Editing a nanobody against a GntR family regulator

The target is a GntR family transcriptional regulator from Lactobacillaceae.

Target sequence: MEFKDNIPIYLQIEDLIRNNIVNNEYHLGDKIPSVRELSLELSVNINTVQKAISNLVDDGIVITKRGQGNFVTEDVSVIDKLRDDQIHEIVEEMYYALSALNLDNDQIISKVKTYIEKKGELKNGKRNRNKGFIIQ

Starting nanobody, numbered sequentially along the chain: EVQLVESGGGLVQPGGSLRLSCTASGMDIRKYVMGWYRQAPGNQRELAATISDRDQIDYADSVKGRFTISRDKNTVYLQMNSLKPEDTAVYYCHLLRRIYIGIYVSYWGQGTQVTVSS

Computed backbone of the complex, before any changes:
Amino acid sequence: MEFKDNIPIYLQIEDLIRNNIVNNEYHLGDKIPSVRELSLELSVNINTVQKAISNLVDDGIVITKRGQGNFVTEDVSVIDKLRDDQIHEIVEEMYYALSALNLDNDQIISKVKTYIEKKGELKNGKRNRNKGFIIQ
Amino acid sequence: EVQLVESGGGLVQPGGSLRLSCTASGMDIRKYVMGWYRQAPGNQRELAATISDRDQIDYADSVKGRFTISRDKNTVYLQMNSLKPEDTAVYYCHLLRRIYIGIYVSYWGQGTQVTVSS
Repeated sequence: MEFKDNIPIYLQIEDLIRNNIVNNEYHLGDKIPSVRELSLELSVNINTVQKAISNLVDDGIVITKRGQGNFVTEDVSVIDKLRDDQIHEIVEEMYYALSALNLDNDQIISKVKTYIEKKGELKNGKRNRNKGFIIQ
Repeated sequence: EVQLVESGGGLVQPGGSLRLSCTASGMDIRKYVMGWYRQAPGNQRELAATISDRDQIDYADSVKGRFTISRDKNTVYLQMNSLKPEDTAVYYCHLLRRIYIGIYVSYWGQGTQVTVSS
């Protein structure tokens, strides 16, 4: 695991866990590795890992069950909000980056639509070719 | 556009004090992770102190007990006491903005020179 130098390590640990949740590597109610296990796996001071976990608990993303460890929340609305906020932020970043190139809203929509259609055609073309080869 | 302006650097004798200030025009910096980094000649830029949007404060071990970070709405401060020659560096104000999970943009000031001359 490589950490970026200009980002506090505890924030990077928080994001690792958030990312695992958003990408469905962790699911509702899943057990998260212990602070000690994370400290060993990531080669990070245990207090730094504890800080990251405590912040996720404060956010309601992680729940501590005394004597059992730390778990992803079972509150689906918390996880849905985490995903929705991520999607919004990605779209917002895209919008401002494209606007900085002097695209108006219609041009932005057109560029995104064209890109998505090309990706769909490329994916379908590969499947259709493979099916054709197999049939043959 | 984020603009950060540092001030307060200078030449000081060992054991002296300086107070650095960093002003961010037209924004509430309490919503961001703010920090002070420093770079001595020939070295990589290193963290000295941070204050998070939750008011959680962290110091590098080399400055604990001597440096104090604080902030108001648009200014972050670094009070530096008991200065040592090893504290000689350019000090950079840093604002960390999260774009989305795992993706950040760093904004840096131009830097202010701190020289501790024995």

All structures here are models, and every gain, loss or tie in binding is computed rather than measured.

The first mutant carries V105E in the nanobody's CDR3 loop, where Val105 has no lasting contact with the target. The edit is predicted to stabilize the complex. Glu105 lies near the target's Glu93, a like charge, so its own contacts do not explain the gain. Elsewhere, the binder's Ile101 now packs against target Val22, which may point to a shift in the loop. This mutant becomes the parent, the best design so far, on which further edits are made and judged.

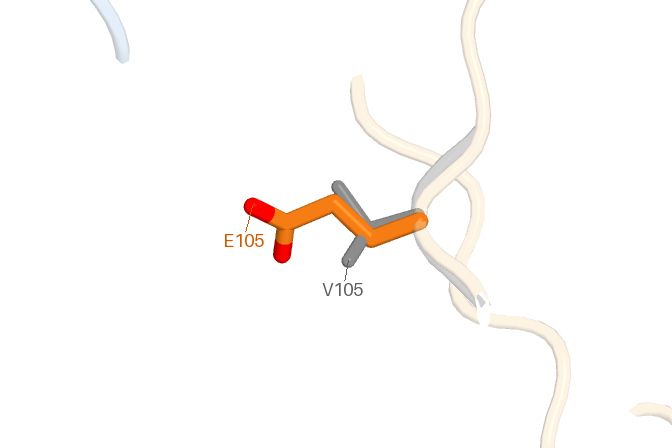
V105E, with no target residue near enough to draw; in all close-ups the old side chain is gray, the new one orange and target residues blue. The close-ups each come from a single predicted structure, whose polar contacts are dashed; the text counts only contacts that most of the models share.

The next mutant combines D58E in CDR2 with Y104W in CDR3. Asp58 forms a salt bridge with target Lys51, while Tyr104 rests against target Ile7 and Asp15 and hydrogen bonds to the latter. Predicted binding is stronger. The longer Glu58 keeps the bridge and also reaches target Tyr10. Trp104 keeps the hydrogen bond and covers target Ile7 and Leu11. The binder's Val33 also meets Leu11, and its Arg98 switches from target Glu89 to Asp15. Added packing may account for the gain, but this comparison cannot divide the credit. Both edits pass into the parent.

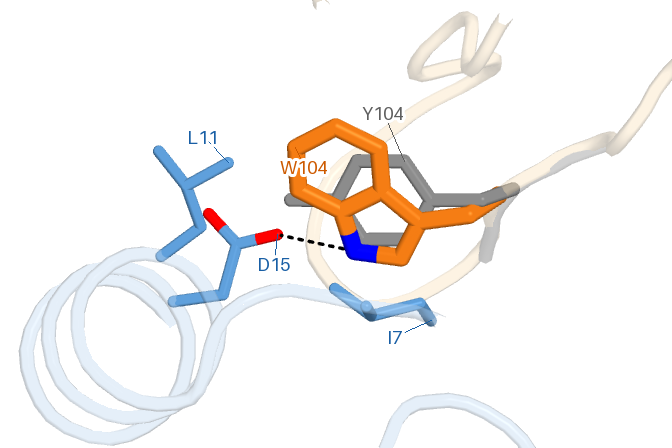
Y104W with target Ile7, Leu11 and Asp15.

I99K and Y100G change neighbors in CDR3. Ile99 lies against target Glu93, and Tyr100 spreads over target Gln86, Glu89, Ile90 and Glu93. The mutant comes out about level in the prediction. Lys99 only grazes Glu89, and Gly100 makes little contact with anything. The contacts do not explain why losing so much packing has no clear cost. The parent stays.

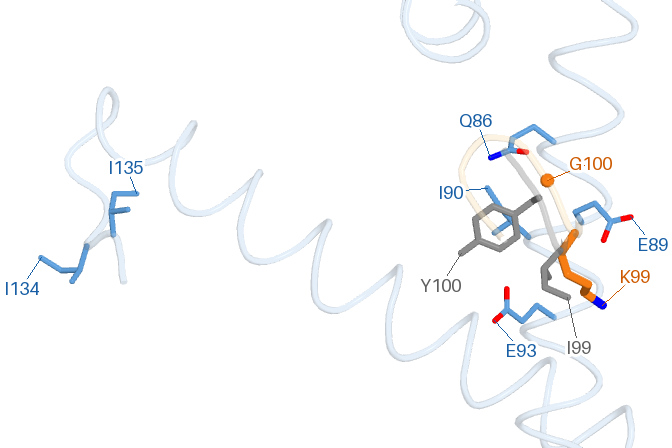
I99K and Y100G with target Gln86, Glu89, Ile90 and Glu93.

I103K replaces a CDR3 isoleucine that has no steady partner on the target. This mutant is expected to be a stronger binder. Lys103 forms a salt bridge with target Glu93, so the likely benefit is that an idle hydrophobic side chain gives way to a charge that complements an acidic helix. The edit is carried forward.

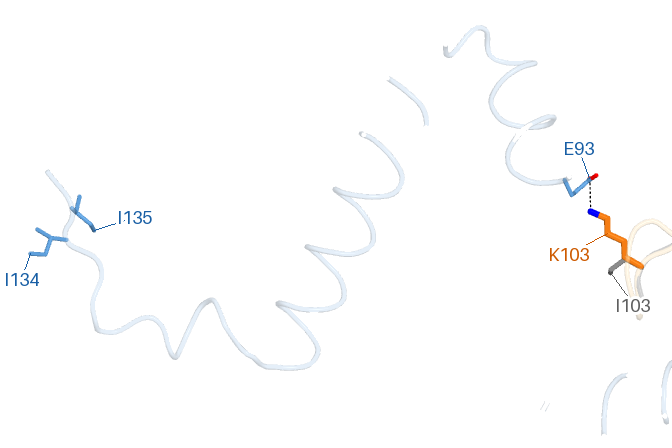
I103K with target Glu93, Ile134 and Ile135.

Now I99K is made alone, again replacing the isoleucine that leans on target Glu93. It is predicted to destabilize the complex. Lys99 packs against Glu93 and forms a salt bridge with it, while the binder's Tyr100 trades its packing on that residue for a hydrogen bond. Perhaps a second lysine adds little where Lys103 already serves the same carboxylate, and disturbs the neighboring packing. The parent keeps Ile99.

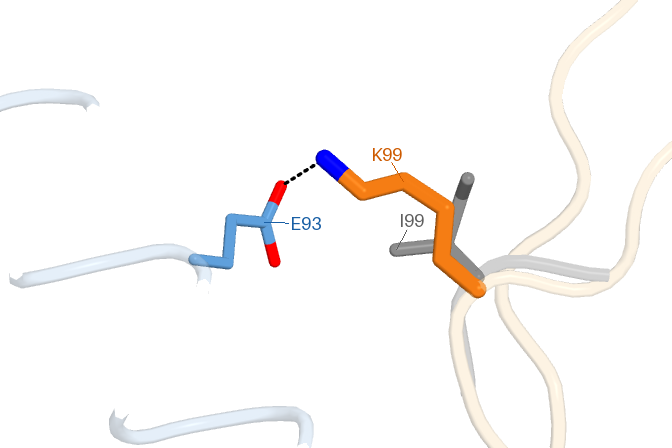
I99K with target Glu93.

L96A shortens a CDR3 leucine that sits against Ile7 in a loop of the target. Predicted binding is essentially unchanged. Ala96 hardly reaches Ile7 and the binder's Lys103 loses its salt bridge, but its Val33 picks up target Pro8. That new contact may offset the losses. The edit is not kept.

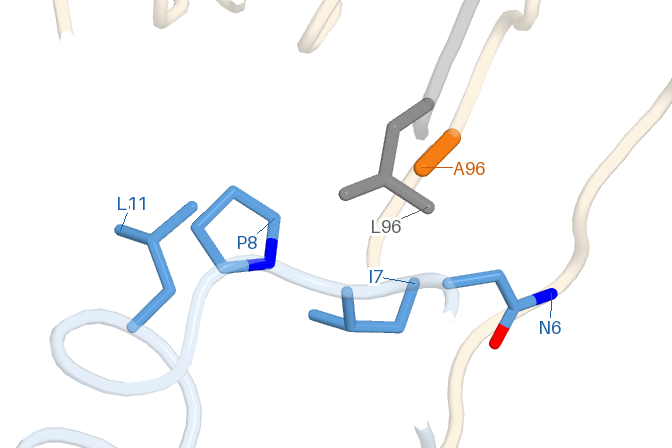
L96A with target Asn6, Ile7, Pro8 and Leu11.

In CDR2, I57T alters a residue that only brushes target Lys51. The mutant ties with the parent in the prediction. Thr57 makes the same glancing contact, which suggests that this position contributes little with either side chain. Ile57 remains.

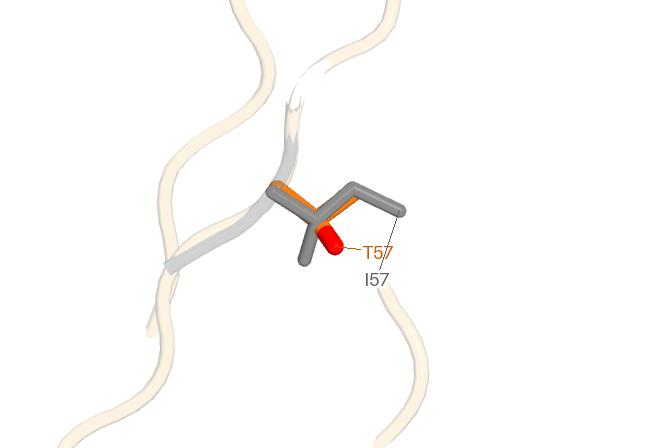
I57T, with no target residue near enough to draw.

S106D replaces a CDR3 serine that hydrogen bonds to target Asn6. The complex is predicted to be about as stable as before. Asp106 preserves the hydrogen bond, so either small polar side chain seems to serve. The binder's Trp108 leaves Asn6 and its Lys103 salt bridge disappears, with no evident penalty. The parent is retained.

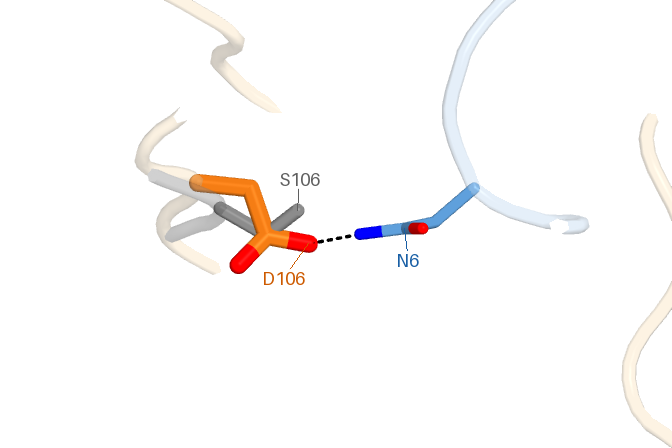
S106D with target Asn6.

R54Y puts an aromatic ring in CDR2. Arg54 forms a salt bridge with target Asp59, packs against target Asn55 and hydrogen bonds to its backbone, all while lying near the like charge of target Arg18. Predicted binding is far weaker. Tyr54 holds no steady contact at all. The arginine's reach, charge and hydrogen bonding apparently outweigh any repulsion from Arg18, and tyrosine does not replace them. The edit is dropped.

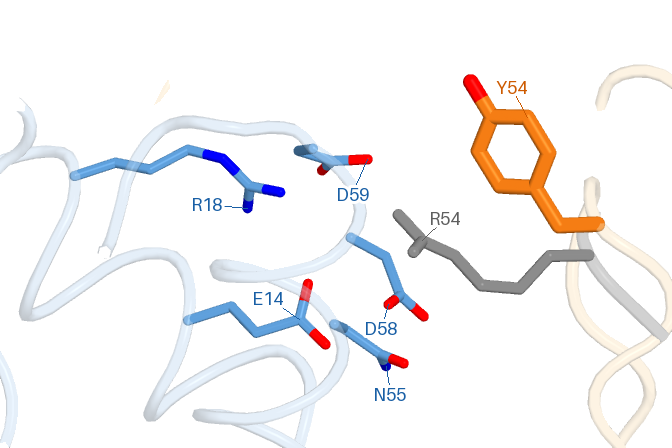
R54Y with target Arg18, Asn55, Asp58 and Asp59.

W104Y restores the original tyrosine in CDR3, where Trp104 covers target Ile7, Leu11 and Asp15 and hydrogen bonds to Asp15. The prediction shows no real difference. Tyr104 keeps these contacts except for Leu11. The binder's Val33 also leaves Leu11, and its Arg98 returns to target Glu89. Either aromatic hydrogen bond donor appears adequate, hinting that D58E supplied more of the earlier joint gain, although the parent has changed since then. Trp104 stays.

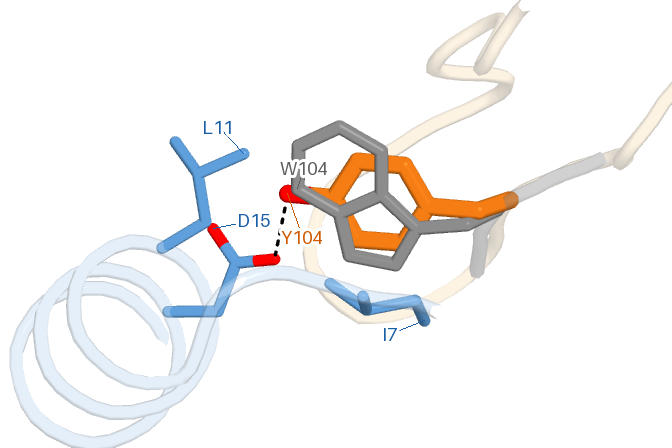
W104Y with target Ile7, Leu11 and Asp15.

R98P changes the CDR3 arginine that pairs with target Asp15 and lies close to target Arg18. This mutant comes out behind in the prediction. Pro98 has no lasting contact, and the binder's Lys103 salt bridge is lost as well. Removing a charge pair is one plausible cause, and proline's restriction of the loop backbone is another. The parent keeps Arg98.

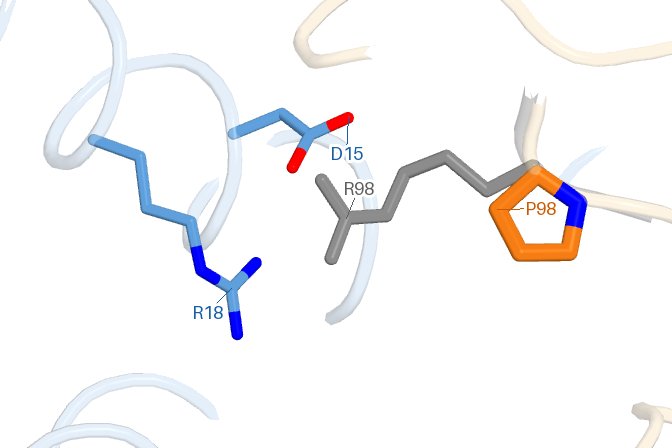
R98P with target Asp15 and Arg18.

With E58N, the edited residue is the CDR2 glutamate that packs against target Tyr10 and pairs with target Lys51. The mutant is expected to be a weaker binder. Asn58 offers Lys51 only a hydrogen bond and misses Tyr10, and the binder's Lys103 bridge again disappears. Asparagine lacks both the charge that aspartate and glutamate share and the extra length of glutamate, which probably explains the loss. Glu58 is retained.

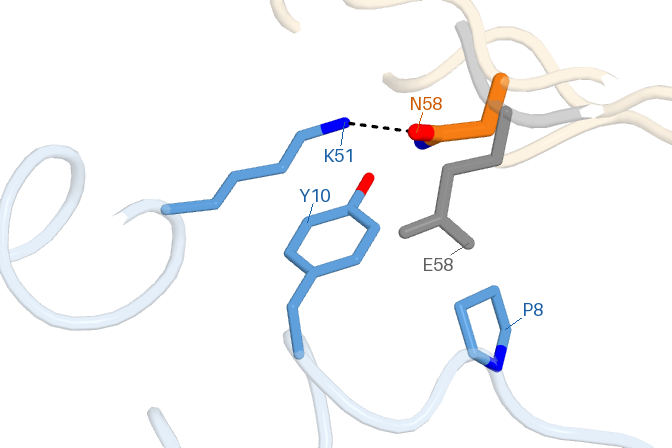
E58N with target Pro8, Tyr10 and Lys51.

L96A and I99K are next combined in CDR3, replacing the leucine on target Ile7 and the isoleucine on target Glu93. Together they are predicted to destabilize the complex. Ala96 scarcely meets Ile7, and Lys99 lies against Glu93 without a salt bridge. The binder's Val33 and Gln56 gain packing on target Pro8 and Tyr10, respectively, evidently not enough to compensate. Since L96A alone is neutral in the prediction and I99K alone is unfavorable in this parent, the lysine is the likelier cause. Neither edit is kept.

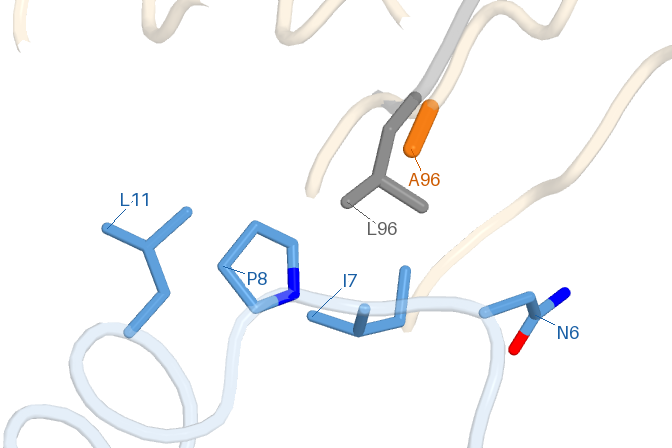
L96A with target Asn6, Ile7, Pro8 and Leu11.

R54K and I101V are conservative edits in CDR2 and CDR3. Arg54 engages target Asn55 and Asp59. Ile101 nestles among target Asp15, Arg18, Asn19, Val22, Leu82 and Gln86, and makes a backbone hydrogen bond to Gln86. The mutant falls far behind in the prediction. Lys54 keeps the Asp59 salt bridge but loses Asn55. Val101 keeps the backbone bond but no longer reaches Asn19, Val22 or Leu82. Both sites may depend on exact shape as well as chemical class, though the blame cannot be divided between them. The parent is unchanged.

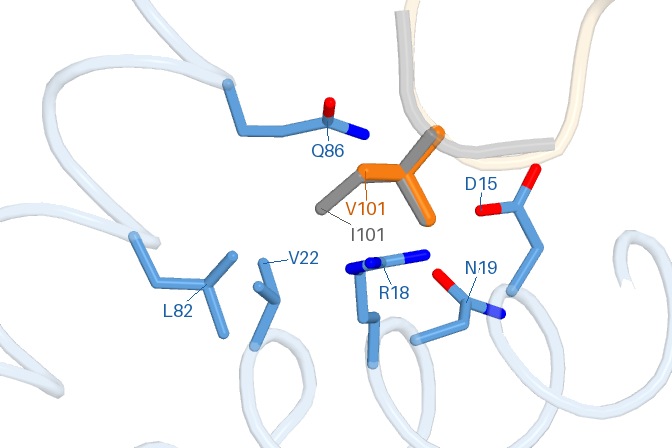
I101V with target Asp15, Arg18, Asn19, Val22, Leu82 and Gln86.

Y100G and S106D together replace the CDR3 tyrosine that covers target Gln86, Glu89, Ile90 and Glu93 and the serine bonded to target Asn6. Predicted binding is weaker. Asp106 retains the hydrogen bond, but Gly100 only skims target Asp15 and Glu89. The binder's Ile99 comes away from Glu93, and its Trp108 from Asn6. Because S106D alone changes little, suspicion falls on the missing ring. Yet Y100G is tolerated alongside I99K in an earlier parent, so its cost seems to depend on context. These edits are discarded.

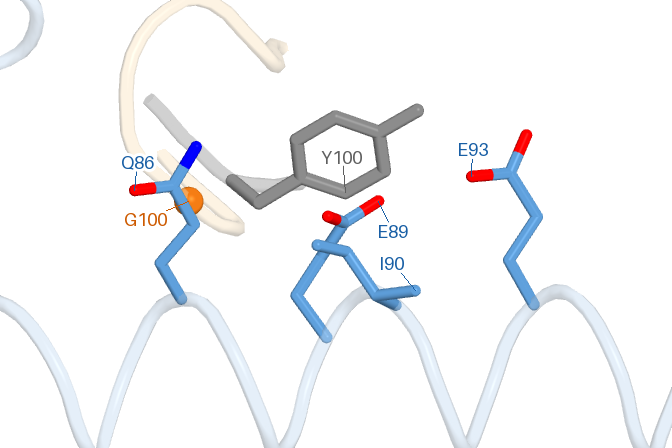
Y100G with target Gln86, Glu89, Ile90 and Glu93.

The best design overall is the parent carrying D58E, I103K, Y104W and V105E. It is expected to be a far stronger binder than the starting nanobody, and its interface is modelled with confidence.

Its sequence: EVQLVESGGGLVQPGGSLRLSCTASGMDIRKYVMGWYRQAPGNQRELAATISDRDQIEYADSVKGRFTISRDKNTVYLQMNSLKPEDTAVYYCHLLRRIYIGKWESYWGQGTQVTVSS

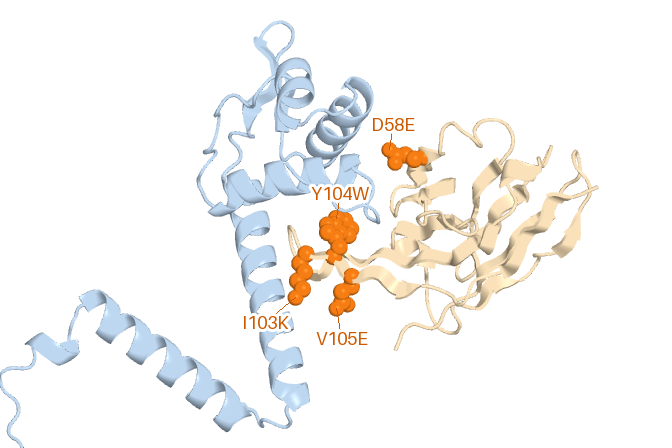
The whole final complex, with the target pale blue, the binder pale orange and the side chains that differ from the start as orange spheres.

For this target, the predictions favor a CDR2 with arginine at binder position 54, engaging target Asn55 and Asp59, and glutamate at 58, reaching target Lys51 and Tyr10. In CDR3 they favor Arg98 near the target's acidic residues, Ile99 and Tyr100 along the helix from target Gln86 to Glu93, and Ile101 extending toward target Val22 and Leu82, although the last two binder residues are tested only in paired edits. Position 104 suits an aromatic donor, tryptophan or tyrosine, over target Ile7 and Asp15. Lysine is favored at 103, even though its bridge to Glu93 can lapse without a clear predicted cost, and glutamate at 105, for reasons that remain unclear.

Binder positions 57, 96 and 106 tolerate the single edits tried. The predictions argue against tyrosine at 54, trimming 54 and 101 together, neutral asparagine at 58, proline at 98, glycine at 100 paired with aspartate at 106, and lysine at 99 once Lys103 is present.